# Side-chain changes in a minibinder against a Streptomyces HEPN domain protein

The target was a SAV-6107-like HEPN domain-containing protein from Streptomyces, possibly a single domain of it: MTNSTTRAPAVAAPPLADPPDIATMRETARILLDPDAIALAPAGPELATLTRTVRGHLELLIPMVERAAGSLERESARRYCALACLGEARGKLRAEPSRASDGALLHARKLARVLNALCDHYEKSGGERP

The starting design was a helical minibinder of 91 residues: SKELYKKILEKLVEIIEKMIEISEEMLEKDPSMKDKIEEFQFVAKLMKEILEKGLANKEDVKDFAKFLLREGEDEVPPYNDELKELLKKLD

Predicted starting complex, target first:
Amino acid sequence: MTNSTTRAPAVAAPPLADPPDIATMRETARILLDPDAIALAPAGPELATLTRTVRGHLELLIPMVERAAGSLERESARRYCALACLGEARGKLRAEPSRASDGALLHARKLARVLNALCDHYEKSGGERP
Amino acid sequence: SKELYKKILEKLVEIIEKMIEISEEMLEKDPSMKDKIEEFQFVAKLMKEILEKGLANKEDVKDFAKFLLREGEDEVPPYNDELKELLKKLD
Repeated sequence: MTNSTTRAPAVAAPPLADPPDIATMRETARILLDPDAIALAPAGPELATLTRTVRGHLELLIPMVERAAGSLERESARRYCALACLGEARGKLRAEPSRASDGALLHARKLARVLNALCDHYEKSGGERP
Repeated sequence: SKELYKKILEKLVEIIEKMIEISEEMLEKDPSMKDKIEEFQFVAKLMKEILEKGLANKEDVKDFAKFLLREGEDEVPPYNDELKELLKKLD
């Protein structure tokens, strides 16, 4: 027969949107932060694509981390750190790359670093790690 | 050891104080940076208070240092030499 049904209880809140794919986000960040990428910088179109991808990851992850941070105790250090990281991410999304010849690469790497930080905060809030 | 960790916390507080001081000098020279600098100072002052009250665990302390390092890389305000060394000691 059927099922062991007893799955999710009916009283649960409406389901959330699909969870973010943290592994993909970290892989995108890893590509930009790899020391070999400094020595052999991605070509302009490839860098533009990676930058667009990281920006998309940040835009997706920011509201999820913000919601998770809202569930944390108001006076906790973890909540303050998450909120600070959210402010940093938003600021970097608004910032323009330097006009220097490596300005686009350095900006993409800044976005990648804060993406990893948001991934850390998301994982701490949703699935605690020691 | 407990003594080493206490020295790390004291050094982190000193770094935060230096970064706040540098940010005041930046604001004086370029008032258009007011919003960015005030955001940094608000967070930095809260981090300092949390550290001084002993409310941060080791993971929080690492997160504080990483935040400050990223702000220093953005040069709002510049400051990253001592932070890199501090992070090595926390690992």

The site lay on the target's helices, where an uncharged patch of Ala77, Tyr80, Cys81 and Ala84 adjoined charged residues including Glu88, Lys92, Lys110, Arg113 and Lys124. The binder covered the patch with Val43, Leu46 and Ile50 from helix 2 and Asp60, Phe64 and Phe67 from helix 3. Its Asp63, Arg70, Glu71, Glu73 and Asp74, also on helix 3, faced the charges.

All structures and effects on binding described here are computed predictions, plausible but unmeasured. Each trial altered the best design so far, called the incumbent.

## Trial 1: Asp60→Trp and Asp74→Glu

Judged against the incumbent, Asp60→Trp with Asp74→Glu greatly diminished predicted binding. Binder Asp60 had rested against target Ala77, and binder Asp74 against target Lys110, but the variant could not be placed reliably. A bulky indole may have crowded the interface, although the two changes could not be separated.

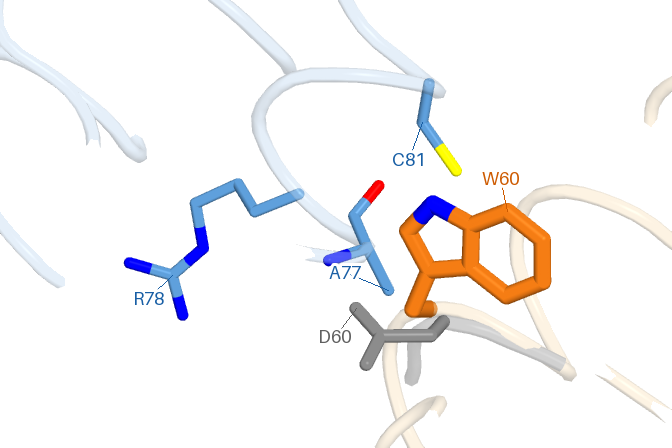
Asp60→Trp overlaid on the earlier pose near target Ala77, Arg78 and Cys81, with the old side chain gray, the new one orange and target residues blue. These views use one predicted model apiece and draw its polar contacts as dashes; the text counts only contacts that most of the models share.

## Trial 2: Glu59→Phe

Introduced into the incumbent, Glu59→Phe produced a predicted loss in binding. The glutamate, on binder helix 3, had only grazed target Lys124; with phenylalanine, the binding geometry became uncertain. Even a peripheral acid may supply useful attraction to a nearby lysine.

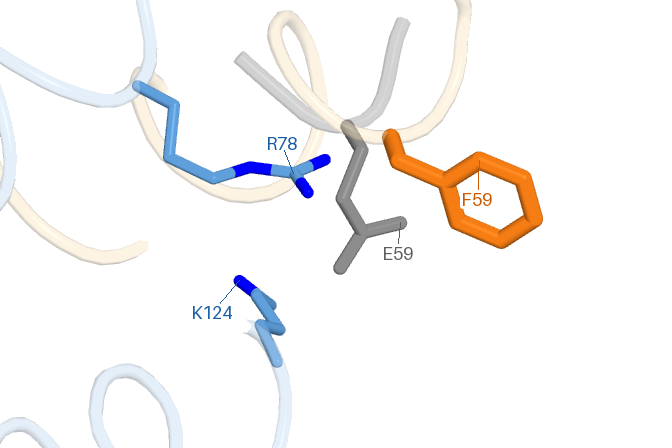
Glu59→Phe with target Arg78 and Lys124.

## Trial 3: Arg70→Gln and Glu71→His

Engineered into the incumbent, Arg70→Gln and Glu71→His sharply loosened modelled binding. Binder Arg70 had lain against target Arg113 and formed a salt bridge with target Glu88, an acid that binder Glu71 also approached. No dependable pose emerged for the variant. Losing the arginine's contacts may have outweighed any relief of repulsion between the acids.

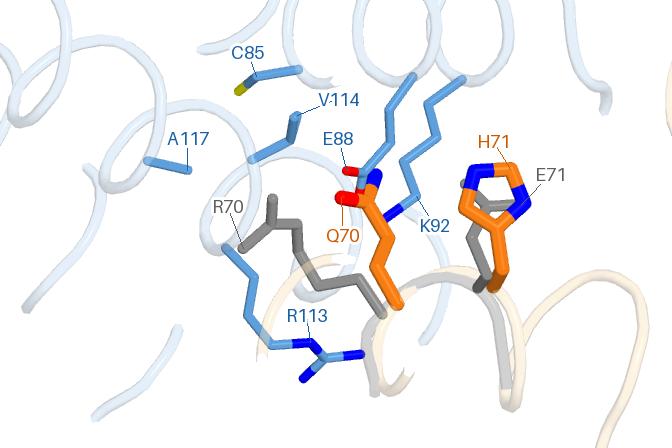
Arg70→Gln and Glu71→His overlaid on the earlier pose near target Glu88, Lys92 and Arg113.

## Trial 4: Arg70→Leu

The Arg70→Leu change seemed to help predicted binding greatly, and the variant became the incumbent. Leucine gave up the salt bridge to target Glu88, but kept contact with target Arg113, reached target Val114 and removed a positive charge near target Lys92. Nonpolar contact and reduced repulsion plausibly repaid the loss.

Elsewhere, binder Asp63 gained a salt bridge to target Arg78, while binder Ile50 left target Tyr80 and binder Glu73 lost its bridge to target Arg113.

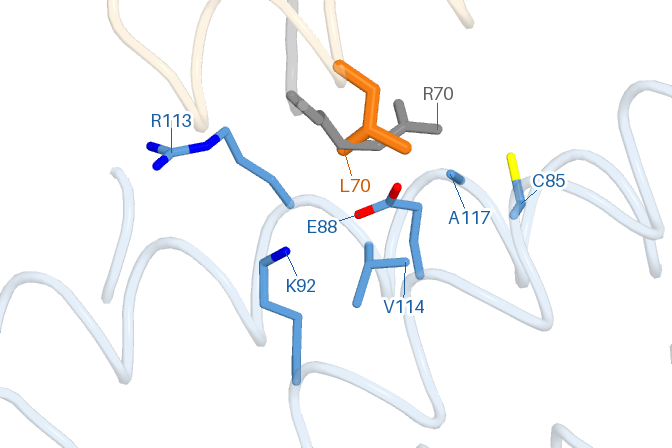
Arg70→Leu with target Glu88, Lys92, Arg113 and Val114.

## Trial 5: Lys36→Ser

Under Lys36→Ser, computed affinity moved downward. The lysine, on binder helix 2, had sat near the like charge of target Lys92, whereas serine made no lasting target contact. Removing repulsion should help, so the local contacts did not explain the result. The accompanying loss of the bridge from binder Asp63 to target Arg78 may have contributed.

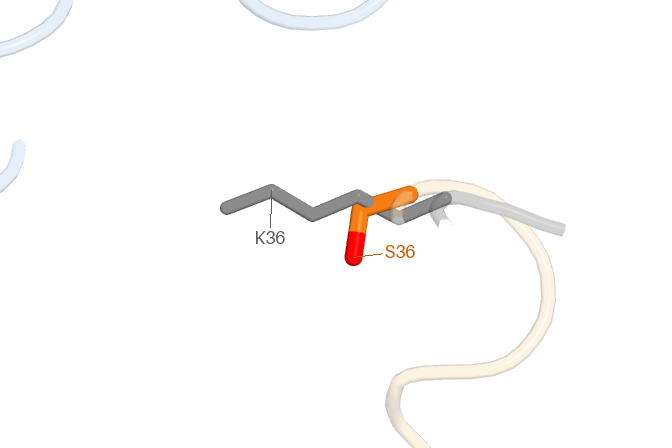
Lys36→Ser, with the old binder overlaid on the new pose.

## Trial 6: Phe64→Met

When Phe64→Met was introduced, the complex was predicted to be weaker. In the incumbent, the ring touched target Ala77 and Cys81; methionine reached only the cysteine. Binder Asp63 also lost its bridge to target Arg78, and gains elsewhere, including a bridge from binder Glu59 to target Lys124, did not compensate. A broad, rigid ring probably covers these small residues better than a flexible chain.

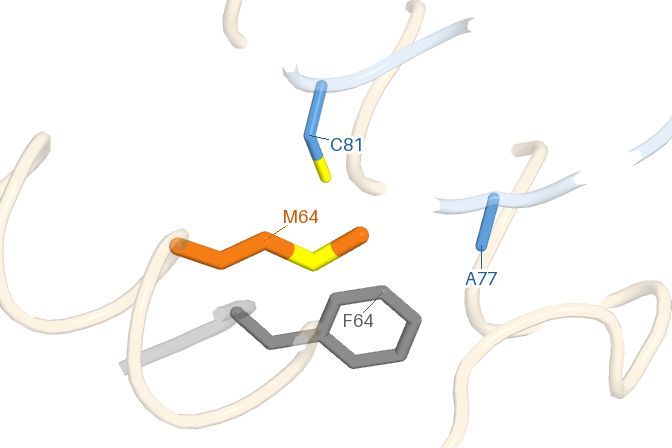
Phe64→Met with target Ala77 and Cys81.

## Trial 7: Asp74→Tyr

Judged against the incumbent, Asp74→Tyr conferred much poorer predicted binding. Although near target Glu88, the incumbent's aspartate formed salt bridges with target Lys92 and Arg113. The tyrosine variant had no trustworthy placement, suggesting that a large neutral ring could not replace a compact acid among these basic residues.

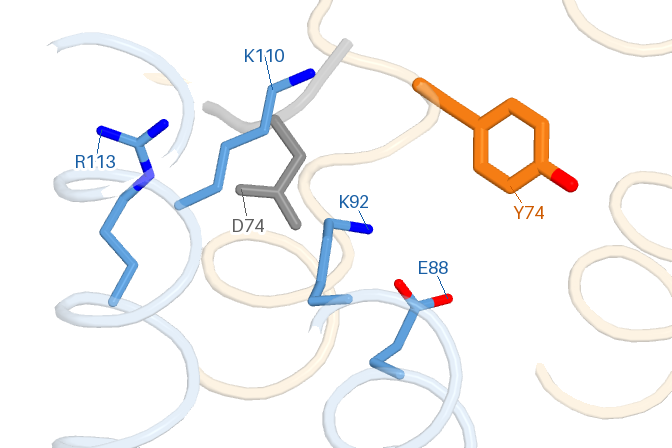
Asp74→Tyr overlaid on the earlier pose near target Glu88, Lys92, Lys110 and Arg113.

## Trial 8: Asp60→Tyr

Introduced into the incumbent, Asp60→Tyr produced a large loss in computed binding. The aspartate had rested on target Ala77, and replacing it left the pose uncertain. This single change supported the suspicion from trial 1 that binder position 60 has little room for an aromatic ring, though the lost charge could also matter.

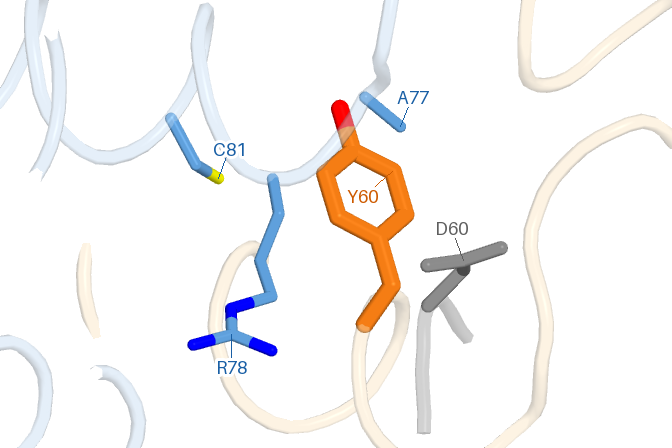
Asp60→Tyr with target Ala77, Arg78 and Cys81.

## Trial 9: Leu70→Arg and Glu71→Gln

Engineered into the incumbent, Leu70→Arg and Glu71→Gln greatly tightened predicted binding, and both were carried forward. Arginine retained leucine's contacts with target Arg113 and Val114 and restored the bridge to target Glu88, although it again approached target Lys92. Binder Gln71 formed a hydrogen bond to target Glu88, where glutamate had presented a like charge. Binder Ile50 regained target Tyr80 and binder Glu73 its bridge to target Arg113, while binder Asp63 lost its bridge to target Arg78.

Because position 70 had reverted, this design differed from the start only by Glu71→Gln. That comparison isolated the amide as the source of a large predicted gain over the start, probably because it turned repulsion into a hydrogen bond with little change in size. Leucine was never tested alongside the glutamine.

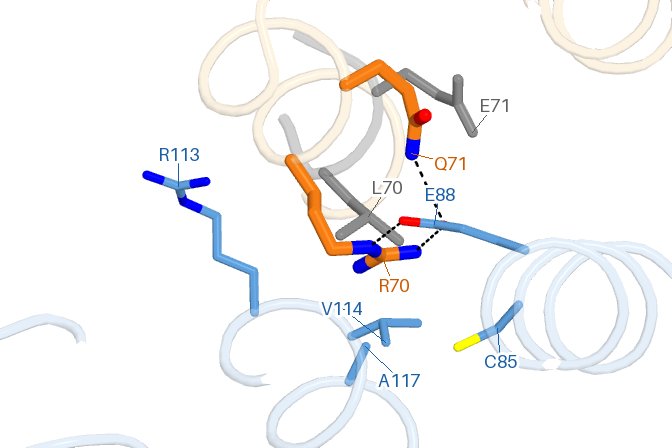
Leu70→Arg and Glu71→Gln with target Glu88, Arg113 and Val114.

## Trial 10: Met19→Phe

The Met19→Phe change seemed to hurt modelled binding severely. Neither side chain, on binder helix 1, made persistent contact with the target. Binder Arg70 lost touch with target Val114, while binder Asp63 met target Cys81. These shifts hardly explained so large an effect; the ring may have disturbed the binder's own packing.

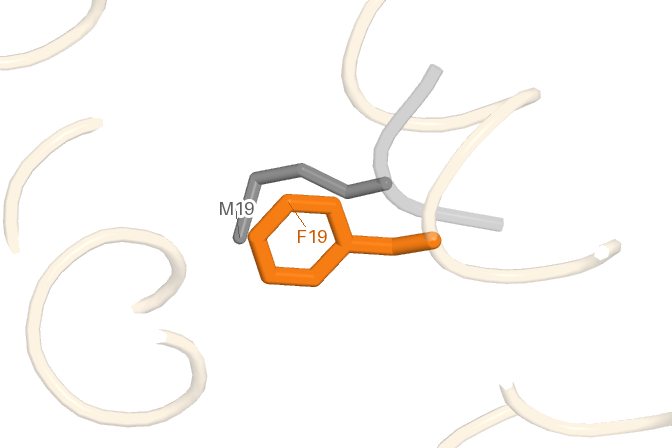
Met19→Phe in the binder.

## Trial 11: Leu46→Gln and Lys84→Glu

Under Leu46→Gln and Lys84→Glu, predicted affinity fell. Glutamine kept leucine's contact with target Tyr80, and binder position 84, on helix 4, had no stable target contact in either form. Binder Arg70 lost target Val114. A polar amide may suit the tyrosine ring less well than leucine does, but an indirect effect of the charge reversal could not be excluded.

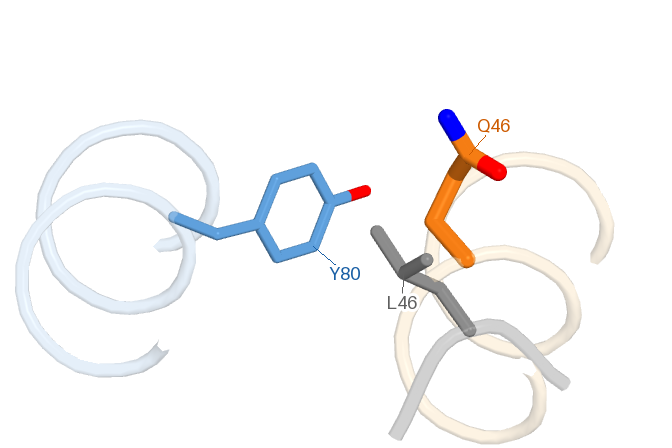
Leu46→Gln with target Tyr80.

## Trial 12: Glu17→Asp and Arg70→Asn

When Glu17→Asp and Arg70→Asn were introduced, the modelled complex was far weaker and its arrangement unreliable. Binder Glu17, on helix 1, had no regular target partner, whereas binder Arg70 had engaged target Glu88, Arg113 and Val114. Asparagine, lacking both arginine's reach and leucine's nonpolar surface, was the likelier cause, though it was not tested alone.

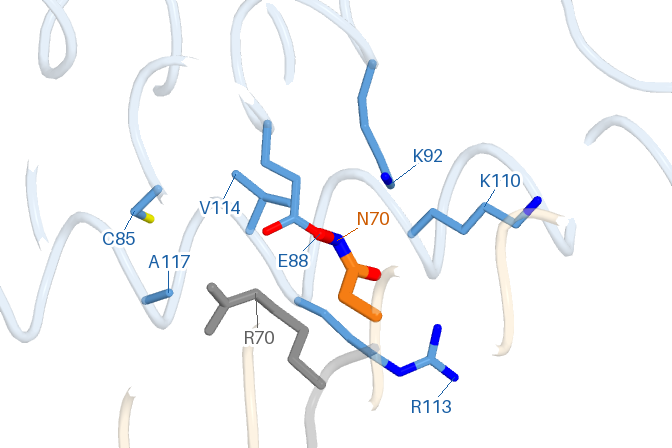
Arg70→Asn with target Glu88, Lys92, Arg113 and Val114.

## Trial 13: Glu59→Asp and Glu73→Arg

Judged against the incumbent, Glu59→Asp with Glu73→Arg diminished expected binding. Either acid at binder position 59 merely brushed target Lys124. Binder Arg73 still lay against target Arg113, but a salt bridge had become a pairing of like charges, the more plausible source of the loss.

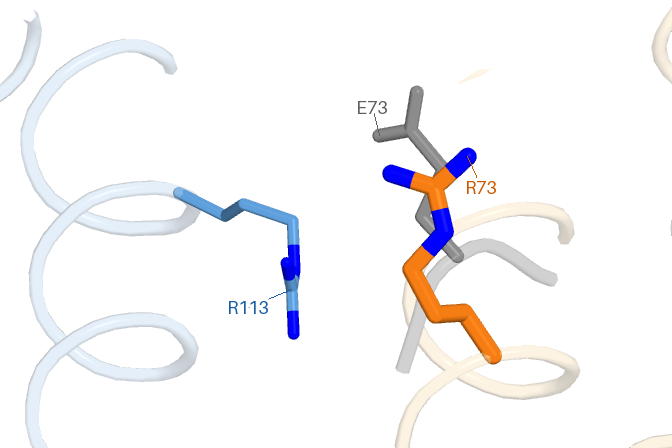
Glu73→Arg with target Arg113.

## Trial 14: Glu73→Asp

Introduced into the incumbent, Glu73→Asp produced a loss in predicted binding. Glutamate had formed a salt bridge with target Arg113, but the shorter aspartate only skimmed that residue and target Lys110. Binder Arg70 also parted from target Val114. Negative charge alone was apparently insufficient without the length to deliver it.

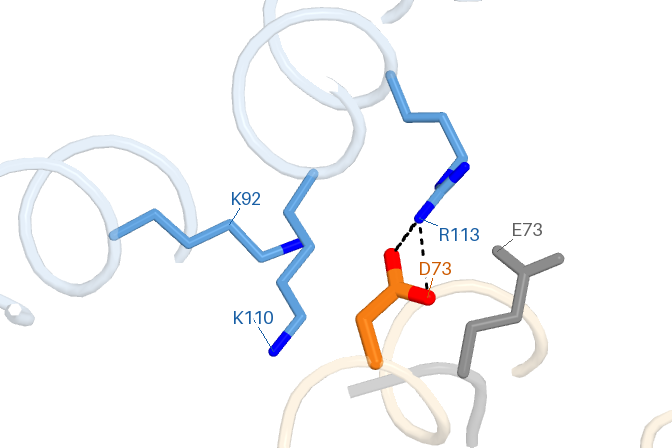
Glu73→Asp near target Lys92, Lys110 and Arg113, with the old binder overlaid on the new pose.

## Trial 15: Phe67→Gln

Engineered into the incumbent, Phe67→Gln greatly loosened computed binding. Glutamine preserved the contact with target Ala84 and added a hydrogen bond to its backbone. However, binder Phe64 lost target Ala77, binder Arg70 lost target Val114, and binder Gln71 lost its hydrogen bond to target Glu88. The ring probably helped seat the surrounding helix, a role the new polar bond could not fill.

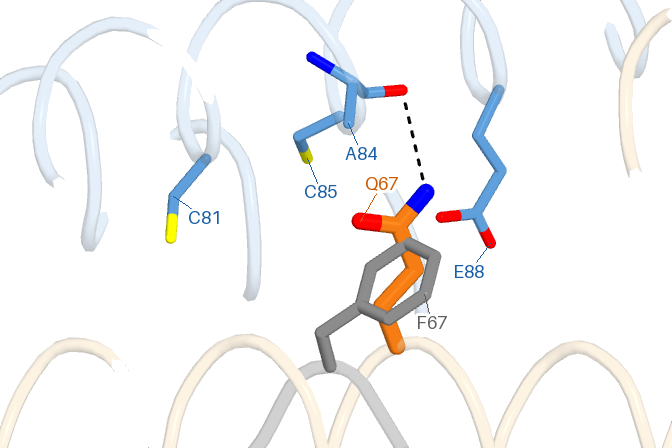
Phe67→Gln with target Cys81, Ala84, Cys85 and Glu88.

## Trial 16: Lys66→Arg

The Lys66→Arg change was predicted to hurt binding. The lysine, on binder helix 3, had made glancing contact with target Asp120, while arginine lay near target Lys124. This conservative substitution may thus have moved a positive charge from a favorable neighbor toward a repulsive one.

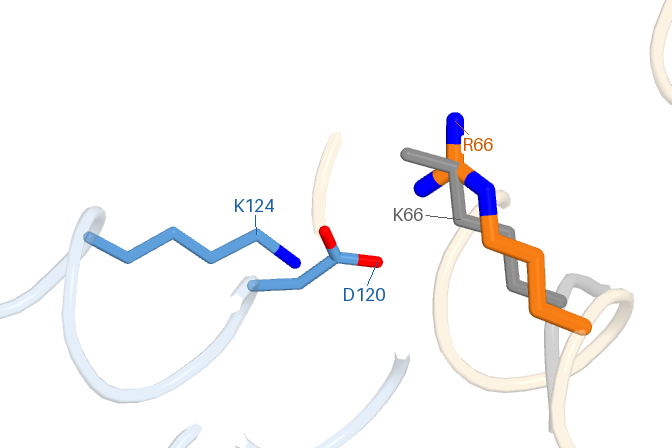
Lys66→Arg with target Asp120 and Lys124.

## Trial 17: Ile50→Met and Asp60→Leu

Under Ile50→Met and Asp60→Leu, predicted affinity dropped steeply. Both original residues had touched target Ala77, and the isoleucine also met target Tyr80. The variant could not be positioned with confidence. This matched the other large, uncharged replacements of binder Asp60, although methionine may have shared responsibility.

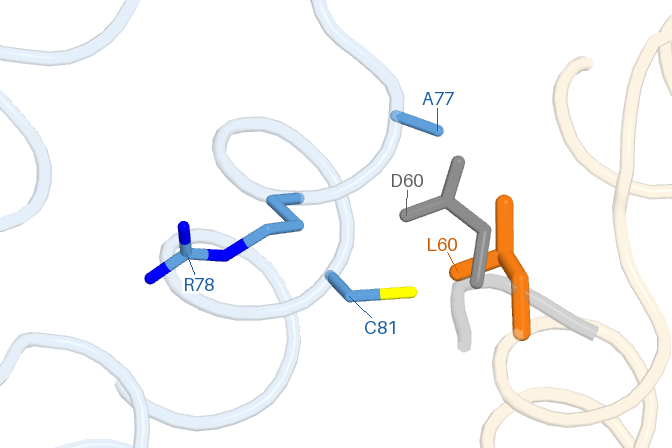
Asp60→Leu with target Ala77, Arg78 and Cys81.

## The final design: Glu71→Gln

The best design came from trial 9 and was predicted, with a confidently modelled interface, to bind far better than the start: SKELYKKILEKLVEIIEKMIEISEEMLEKDPSMKDKIEEFQFVAKLMKEILEKGLANKEDVKDFAKFLLRQGEDEVPPYNDELKELLKKLD

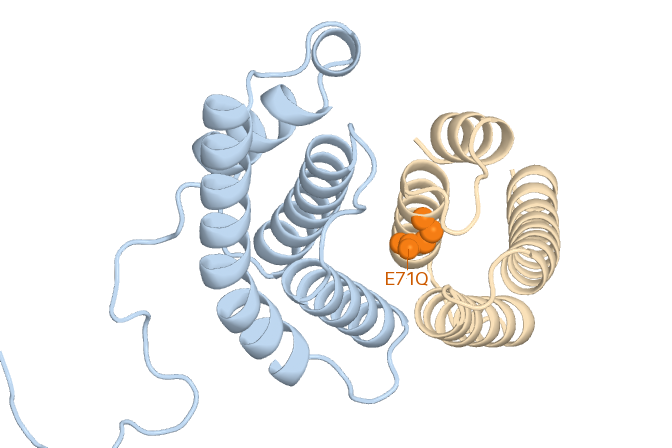
The final complex, with the target pale blue, the binder pale orange and the side chain introduced by Glu71→Gln as orange spheres.

The predictions favored a binder that covers the target's uncharged patch with nonpolar side chains: Val43, Leu46 and Ile50 on helix 2, and especially the rings of Phe64 and Phe67 on helix 3. Opposite target Glu88, they favored a neutral hydrogen-bonding glutamine at binder position 71, beside an arginine at 70 that paired with the same acid and reached target Val114. Leucine was preferred at 70 while 71 remained glutamate.

Toward the target's basic residues, they favored binder acids: Asp63 facing target Lys124, the longer Glu73 reaching target Arg113, and the compact Asp74 bridging target Lys92 and Arg113. On the binder, they disfavored bulky replacements for Asp60 or Asp74, an acid at 71, an amide at 67 and probably at 70, and a shortened or reversed charge at 73. They also cautioned against treating Met19, Lys36, Glu59 or Lys66 as freely replaceable merely because these binder residues made little contact with the target.